# A minibinder against the strands of a SipL SPOCS domain

A tyrosine on a β-strand stood at the heart of this site on the SipL SPOCS domain-containing protein from Thermoanaerobacteraceae, with a strand and a helix of an 84-residue minibinder gathered around its ring. All structures and effects here came from comparing computed models, not from measurement.

Target sequence: MPYYQVDEVVGIGSTQILLVRDITFAVPVYEVIEELFTVNITDCHVCTDKVIFNGAVEKNIVYKTPPGVTGEGTIAYHKEDFTFSGFVTVPGAKPGDKCQIEKAEVGDCRFLIPATPPPYISAKQKFIVDIAIKVIRTLEQPTI

Starting binder: GYDPDGNGLFEAKSPIDVYDHLADSYLFMIRKAKYPINIRNTVKVIEKLGASFRRHLPDYPEAERKRFYAKLEEYMQKGEEKLQ

Co-folded model of the target and the binder:
């Protein structure tokens, strides 16, 4: 009896992770131009009723330095790479099921909080990583 | 000196050097990406980098602006090709 494979969606789970980072800038900040975030999920593993995952954030803060007398250094950036871990609840998930990343990004609710008025070398940054993961089960169906 | 290792200071000869290096960093991330969503999100960040350049350096010399925009389009296209 020949068979074919069918993927069934078991469910989707989501979570939000608050991250708080203390930042020390090597060069004083006059004005922040951009905060650029990239979120990369590096792995996920399906357990009973949940998916665990690891990820990384690459964060680049582009900023204006205090005005110089001449030449270079009017724009700089601060790069910070770090890892995070978490899970989503997916009722019905079982070991052997597959996980698929549906969302992994920093949302619009974010803050950079300088320690002093410009120019400053210290700030606290708060942001939220949004994660959504789908669980898929491959089934074998008889052809009829 | 420029320090790409991520704890770092970047001291550039020119403002466009910051944007050029960040663009190269994001292409590297596309090449390393394991999941399609990571590629799609990095392409979006490349778009944001371009918008930032246009907003903050609109009067930069035309030849350099054209080169940078062409670089970003190339890098975004490489991301799209990897998604296929």
């Amino acid at each position: 009896m020949p068979y074919y494979q069918v993927d069934e969606v078991v469910g989707i789970g989501s979570t939000q992770i608050l991250l708080v980072r203390d930042i020390t800038f090597a060069v004083p900040v006059y004005e922040v131009i951009e905060e650029l975030f990239t979120v990369n999920i590096t792995d996920c593993h399906v357990c009973t009723d949940k998916v665990i995952f690891n990820g990384a954030v690459e964060k680049n803060i582009v900023y204006k330095t205090p005005p110089g007398v001449t030449g270079e250094g009017t724009i700089a950036y601060h790069k910070e790479d770090f890892t995070f871990s978490g899970f989503v609840t997916v009722p019905g998930a079982k070991p052997g099921d597959k996980c698929q990343i549906e969302k992994a990004e920093v949302g619009d609710c974010r803050f950079l909080i300088p320690a002093t008025p410009p120019p400053y070398i210290s700030a606290k940054q708060k942001f939220i990583v949004d994660i959504a993961i789908k669980v898929i089960r491959t089934l074998e169906q008889p052809t009829i | 000196g420029y320090d790409p290792d991520g704890n770092g200071l970047f001291e550039a000869k020119s403002p466009i050097d910051v944007y050029d290096h960040l663009a190269d960093s994001y292409l590297f991330m596309i090449r390393k990406a394991k999941y399609p969503i990571n590629i799609r999100n990095t392409v979006k960040v490349i778009e944001k980098l371009g918008a930032s350049f246009r907003r903050h350096l609109p009067d930069y010399p035309e030849a350099e602006r054209k080169r940078f925009y062409a670089k970003l389009e190339e890098y975004m296209q490489k991301g799209e090709e990897k998604l296929q």

That tyrosine, target Y77, met binder F10, V18, H21 and L22. The binder's second helix ran from target I101 past L36 to E34. Each variant was made from, and compared with, the template, meaning the best design up to that point. All mutations were in the binder.

## The binder's strand and first helix

With K13A and Y19E, the predicted interface was far worse than the template's. K13 had only grazed target E72, and Y19 target I33 and V62. The variant could not be placed reliably, so its contacts were unknown. A carboxylate beside those hydrophobic target residues may have been costly, but the two mutations were not separated.

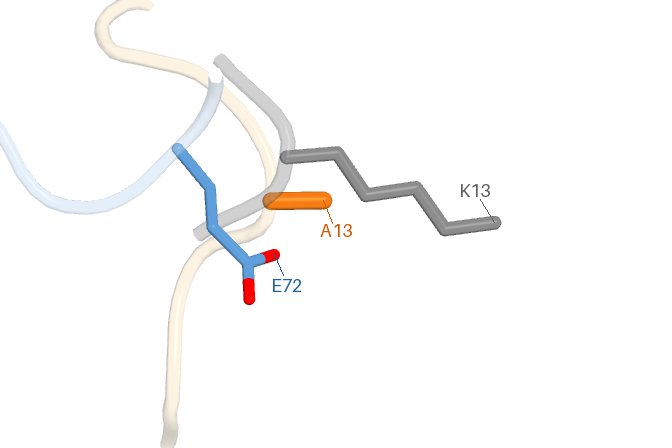
K13A near target E72, overlaid on the template's pose, with the old side chain in gray, the new one in orange and the target's residues in blue. Here and below, any dashes link polar atoms that lie close in one sampled model; the text counts only contacts that most of the models share.

Due to Y19W and L22A, the modelled interaction was severely undermined. L22 had rested against target N60 and Y77, while Y19 made only marginal contact. No dependable binding position emerged. Alanine may have left a hollow beside target Y77, or tryptophan may have crowded its surroundings.

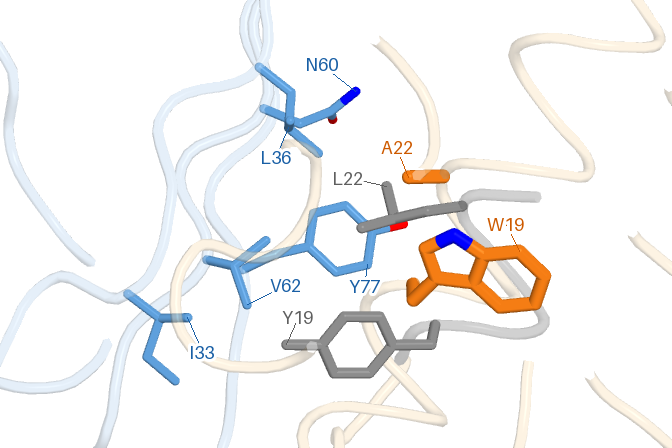
Y19W and L22A, overlaid on the template's pose, with target I33, N60, V62 and Y77.

Following N7S, the complex showed essentially unchanged predicted binding. Asparagine had brushed target K79, and serine brushed target K79 and E80, so neither small polar side chain seemed to contribute much. The starting design remained the template.

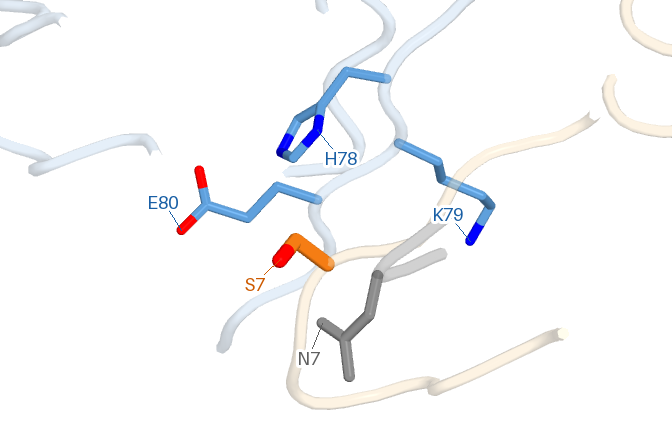
N7S beside target H78, K79 and E80.

## The helices across the target's strands

For V45T, the prediction was enhanced binding. Threonine kept valine's packing against target L36 and added a hydrogen bond to target T38. It has nearly valine's shape, with a hydroxyl replacing a methyl, which probably suited this polar neighbour without demanding more room. Binder N41 also gained a hydrogen bond to the backbone of target V39, and binder K48 no longer sat near the like charge of target R110. This variant became the template.

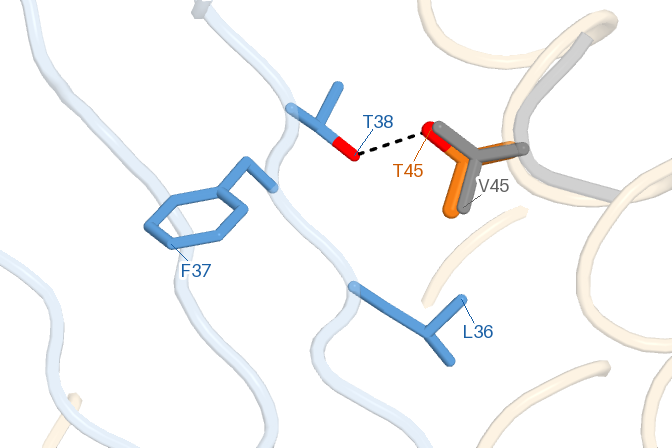
V45T beside target L36, F37 and T38.

Carrying T45Y, the binder was expected to attach far less firmly. Tyrosine lay against target F37 and T38 and bonded to the F37 backbone, but gave up threonine's hydrogen bond. Binder Y26 lost its contacts with target L36 and N60, and binder K48 again approached target R110. The large ring seemed to make its own contacts at its neighbours' expense.

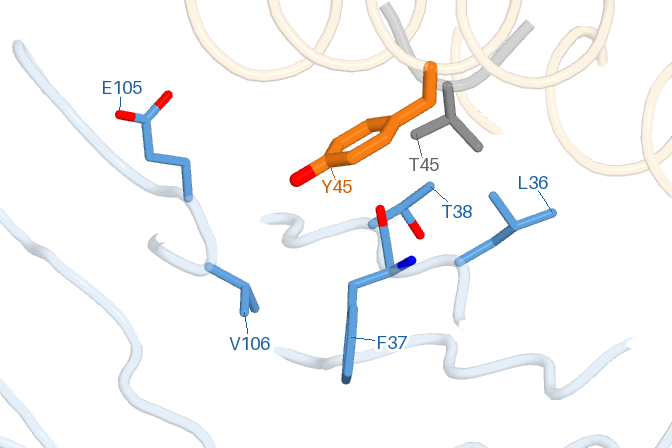
T45Y among target L36, F37, T38 and V106.

The computed interface for V18Y with L22H fell far below the template's. V18 had nestled against target I75, A76 and Y77, whereas tyrosine met target V62 and Y77. H22 bonded to target N60 and touched target K79, but lacked leucine's contact with target Y77. Binder F10 also lost its backbone hydrogen bond to that tyrosine, suggesting that the pair disturbed the strand pairing between the proteins. A new salt bridge from binder K44 to target E105 did not compensate.

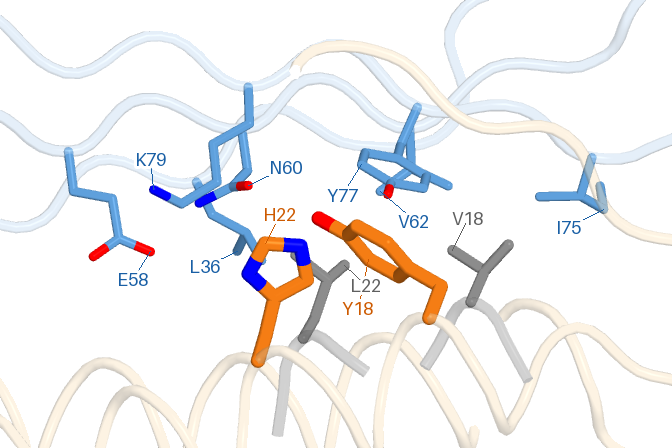
V18Y and L22H with target N60, V62, I75, Y77 and K79.

## The loops and the contacts along strand and helix

Y35I with A70S left the modelled interaction largely undisturbed. Y35 had lain across target I41, T42 and D43, while isoleucine scarcely reached the first two. Position 70, on the binder's third helix, had no lasting target contact with either side chain. The ring's broader packing therefore appeared dispensable.

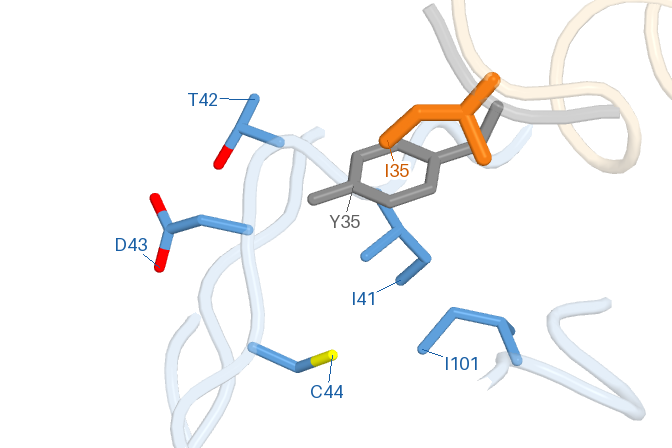
Y35I near target I41, T42 and D43.

After T45L, the complex showed greatly impaired predicted binding. Leucine touched target L36 and T38 but had no hydroxyl to bond with the latter. Binder N41 lost its bond to the target V39 backbone, and binder K48 was again close to target R110. Together with valine and tyrosine, this suggested that position 45 preferred a side chain both small and polar.

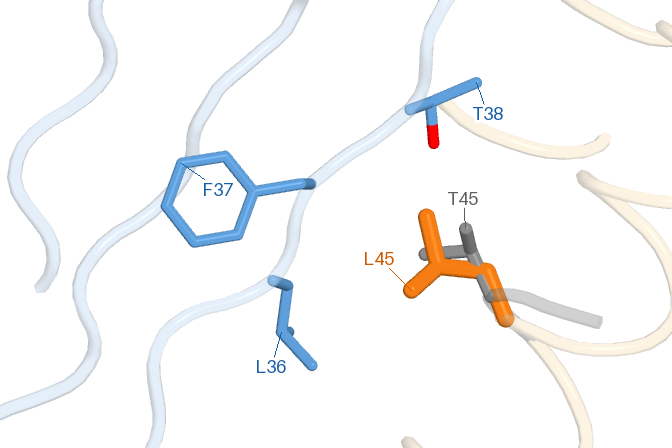
T45L beside target L36, F37 and T38.

For E11W, the prediction was no real change in binding. Glutamate had skimmed target V27, and tryptophan settled against target A76. Added hydrophobic contact from this strand position brought no evident benefit.

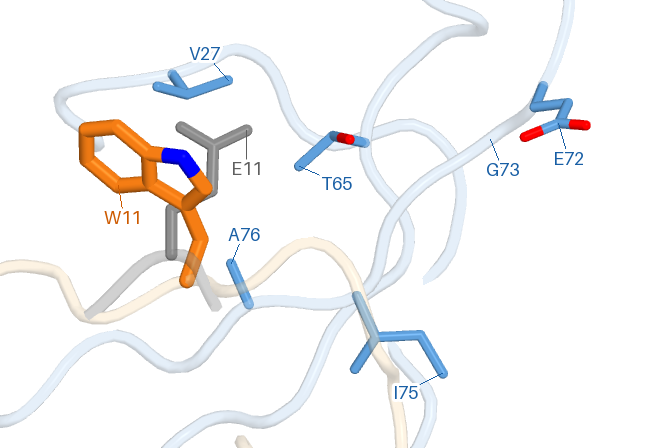
E11W with target V27, T65, I75 and A76.

Carrying I37L, the binder was expected to hold less firmly. Leucine kept isoleucine's contact with target I101 and also reached target K103 and A104, yet binder T45 lost its packing against target L36. Moving the side chain's branch point may have shifted how the second helix sat.

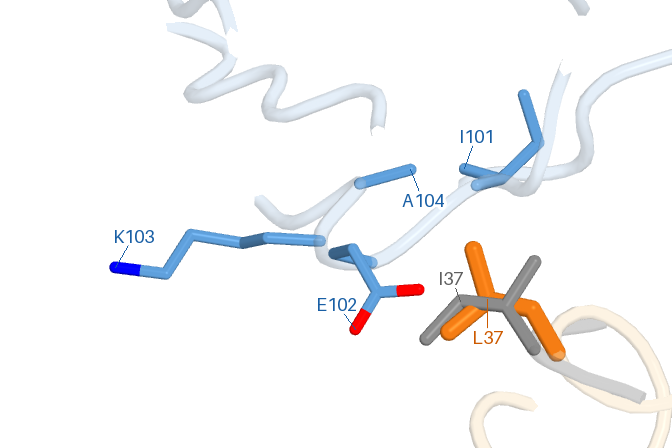
I37L beside target I101, E102, K103 and A104.

With Y35M and L57Y, the predicted interface was better than the template's. Methionine retained packing only against target I41, and Y57 merely grazed target I33 and I75, where leucine had packed against the latter. These sparser contacts did not explain the gain. Elsewhere, binder E11 gained a hydrogen bond to target T74 and packing against target T74 and A76, while binder L9, Y26 and T45 lost some packing. Neither mutation could be credited alone, and both joined V45T in the template.

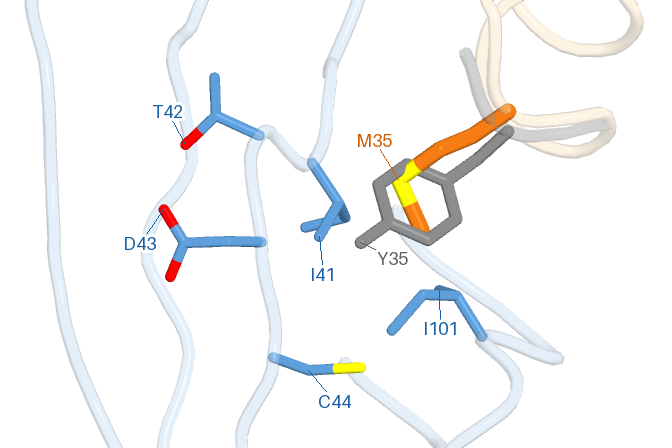
Y35M near target I41, T42 and D43.

Under M35R, the modelled interaction stayed about as strong. Arginine kept methionine's packing against target I41 and added a hydrogen bond to its backbone, while binder L9 lost contact with target V27. The loop seemed to accept a charge without profiting from it, and M35 was retained.

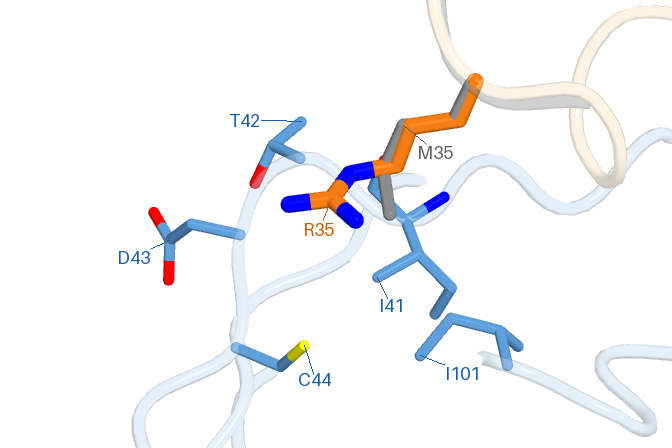
M35R near target I41, T42 and D43.

Following M35Y and Q77R, predicted binding was about the same. Tyrosine recovered its contacts with target T42 and D43, and binder position 77 made no consistent target contact before or after. This hinted that the earlier gain owed more to L57Y than to Y35M, although Q77R prevented a clean comparison. Neither mutation was carried forward.

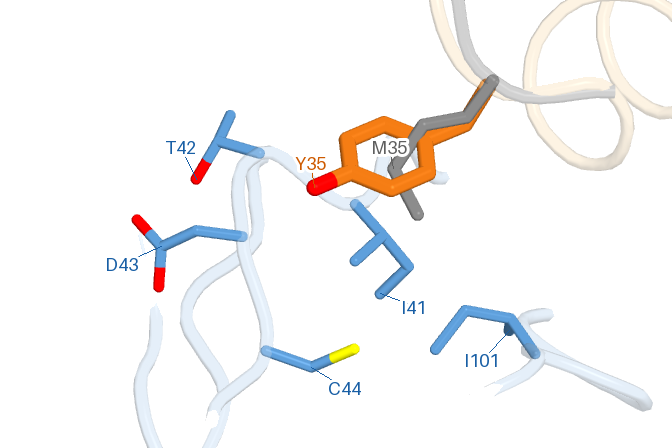
M35Y with target I41, T42, D43 and I101.

## The helices at target A104 and I75

For K13N with N41K, the prediction was sharply reduced binding. Position 13 stayed in faint contact with target T74. N41 had hydrogen-bonded to the backbones of both target V39 and A104; lysine touched both but bonded only to A104, and binder M35 came away from target I41. An amide can both donate and accept hydrogen bonds, whereas lysine's ammonium only donates. The broken bridge was thus the likelier cause, though N41K was not tested alone.

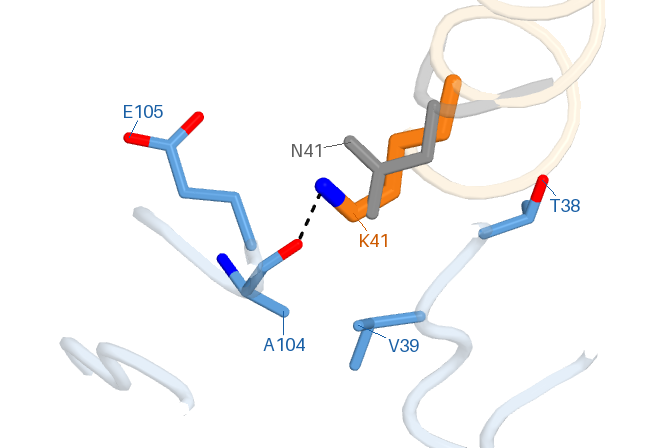
N41K among target T38, V39, A104 and E105.

Carrying P15Y, the binder was expected to attach less firmly. Tyrosine kept proline's contact with target I75 and added target V62. However, binder G8 lost its backbone bond to target K79, binder L9 left target V27, and binder E11 lost its bond to target T74. The bulkier ring may have levered the binder's strand away, outweighing a new salt bridge from binder K48 to target E34.

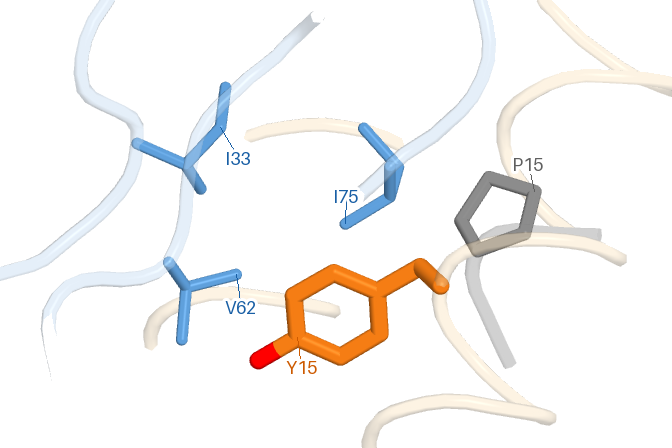
P15Y beside target I33, V62 and I75.

The computed interface for V18D with L22H was far worse than the template's. V18 and L22 had together covered target N60, I75, A76 and Y77, and the variant found no trustworthy placement. Burying aspartate against this largely hydrophobic patch would probably be costly. Still, L22H accompanied both mutations of V18, so the blame could not be divided.

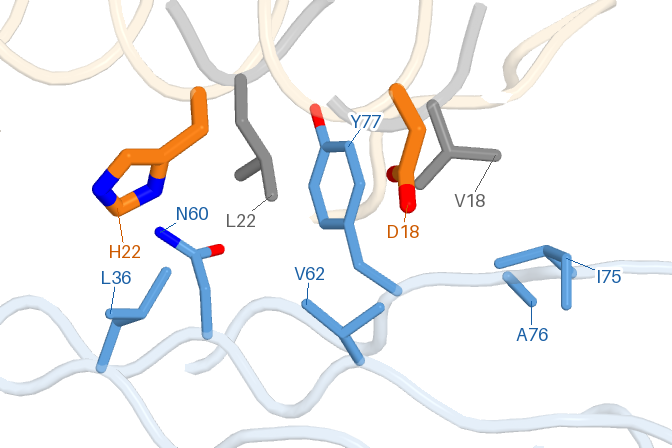
V18D and L22H, overlaid on the template's pose, with target N60, I75, A76 and Y77.

## The interface as a whole

The best design carried Y35M, V45T and L57Y. Its interface was modelled with confidence, and its predicted binding was far better than that of the start.

Best binder: GYDPDGNGLFEAKSPIDVYDHLADSYLFMIRKAKMPINIRNTVKTIEKLGASFRRHYPDYPEAERKRFYAKLEEYMQKGEEKLQ

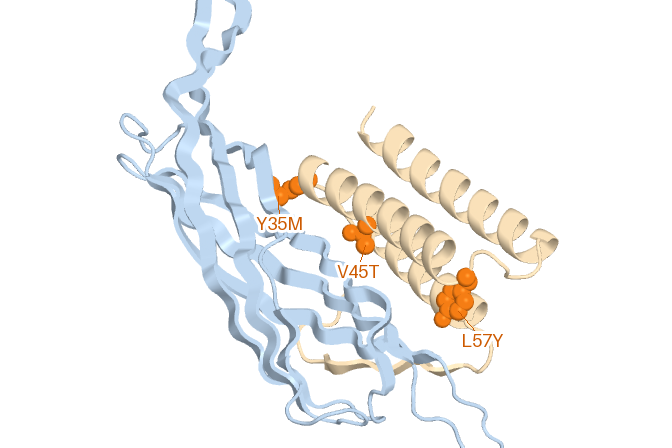
The whole complex, with the target in pale blue, the binder in pale orange and the side chains from Y35M, V45T and L57Y as orange spheres.

Around target I75 and Y77, the predictions favored compact hydrophobic side chains: binder P15, V18 and L22, although the last two were only changed in double mutants. Beside them, binder G8, F10 and A12 paired backbone to backbone with target K79, Y77 and I75. Variants with tyrosine at binder position 15 or 18 lost part of that pairing, and those with an acid at 18 or 19 could not be placed.

Along the binder's second helix, the predictions favored a small hydroxyl at 45 facing target T38, probably an amide at 41 bridging the target V39 and A104 backbones, and isoleucine over leucine at 37. Binder positions 7, 11 and 35 tolerated the changes tried, and Y57 was worth keeping despite its unexplained role. The changes to avoid were bulk at 15 or 45, loss of the aliphatic side chains around target Y77, and extra contact gained at the cost of hydrogen bonds to the target's backbone.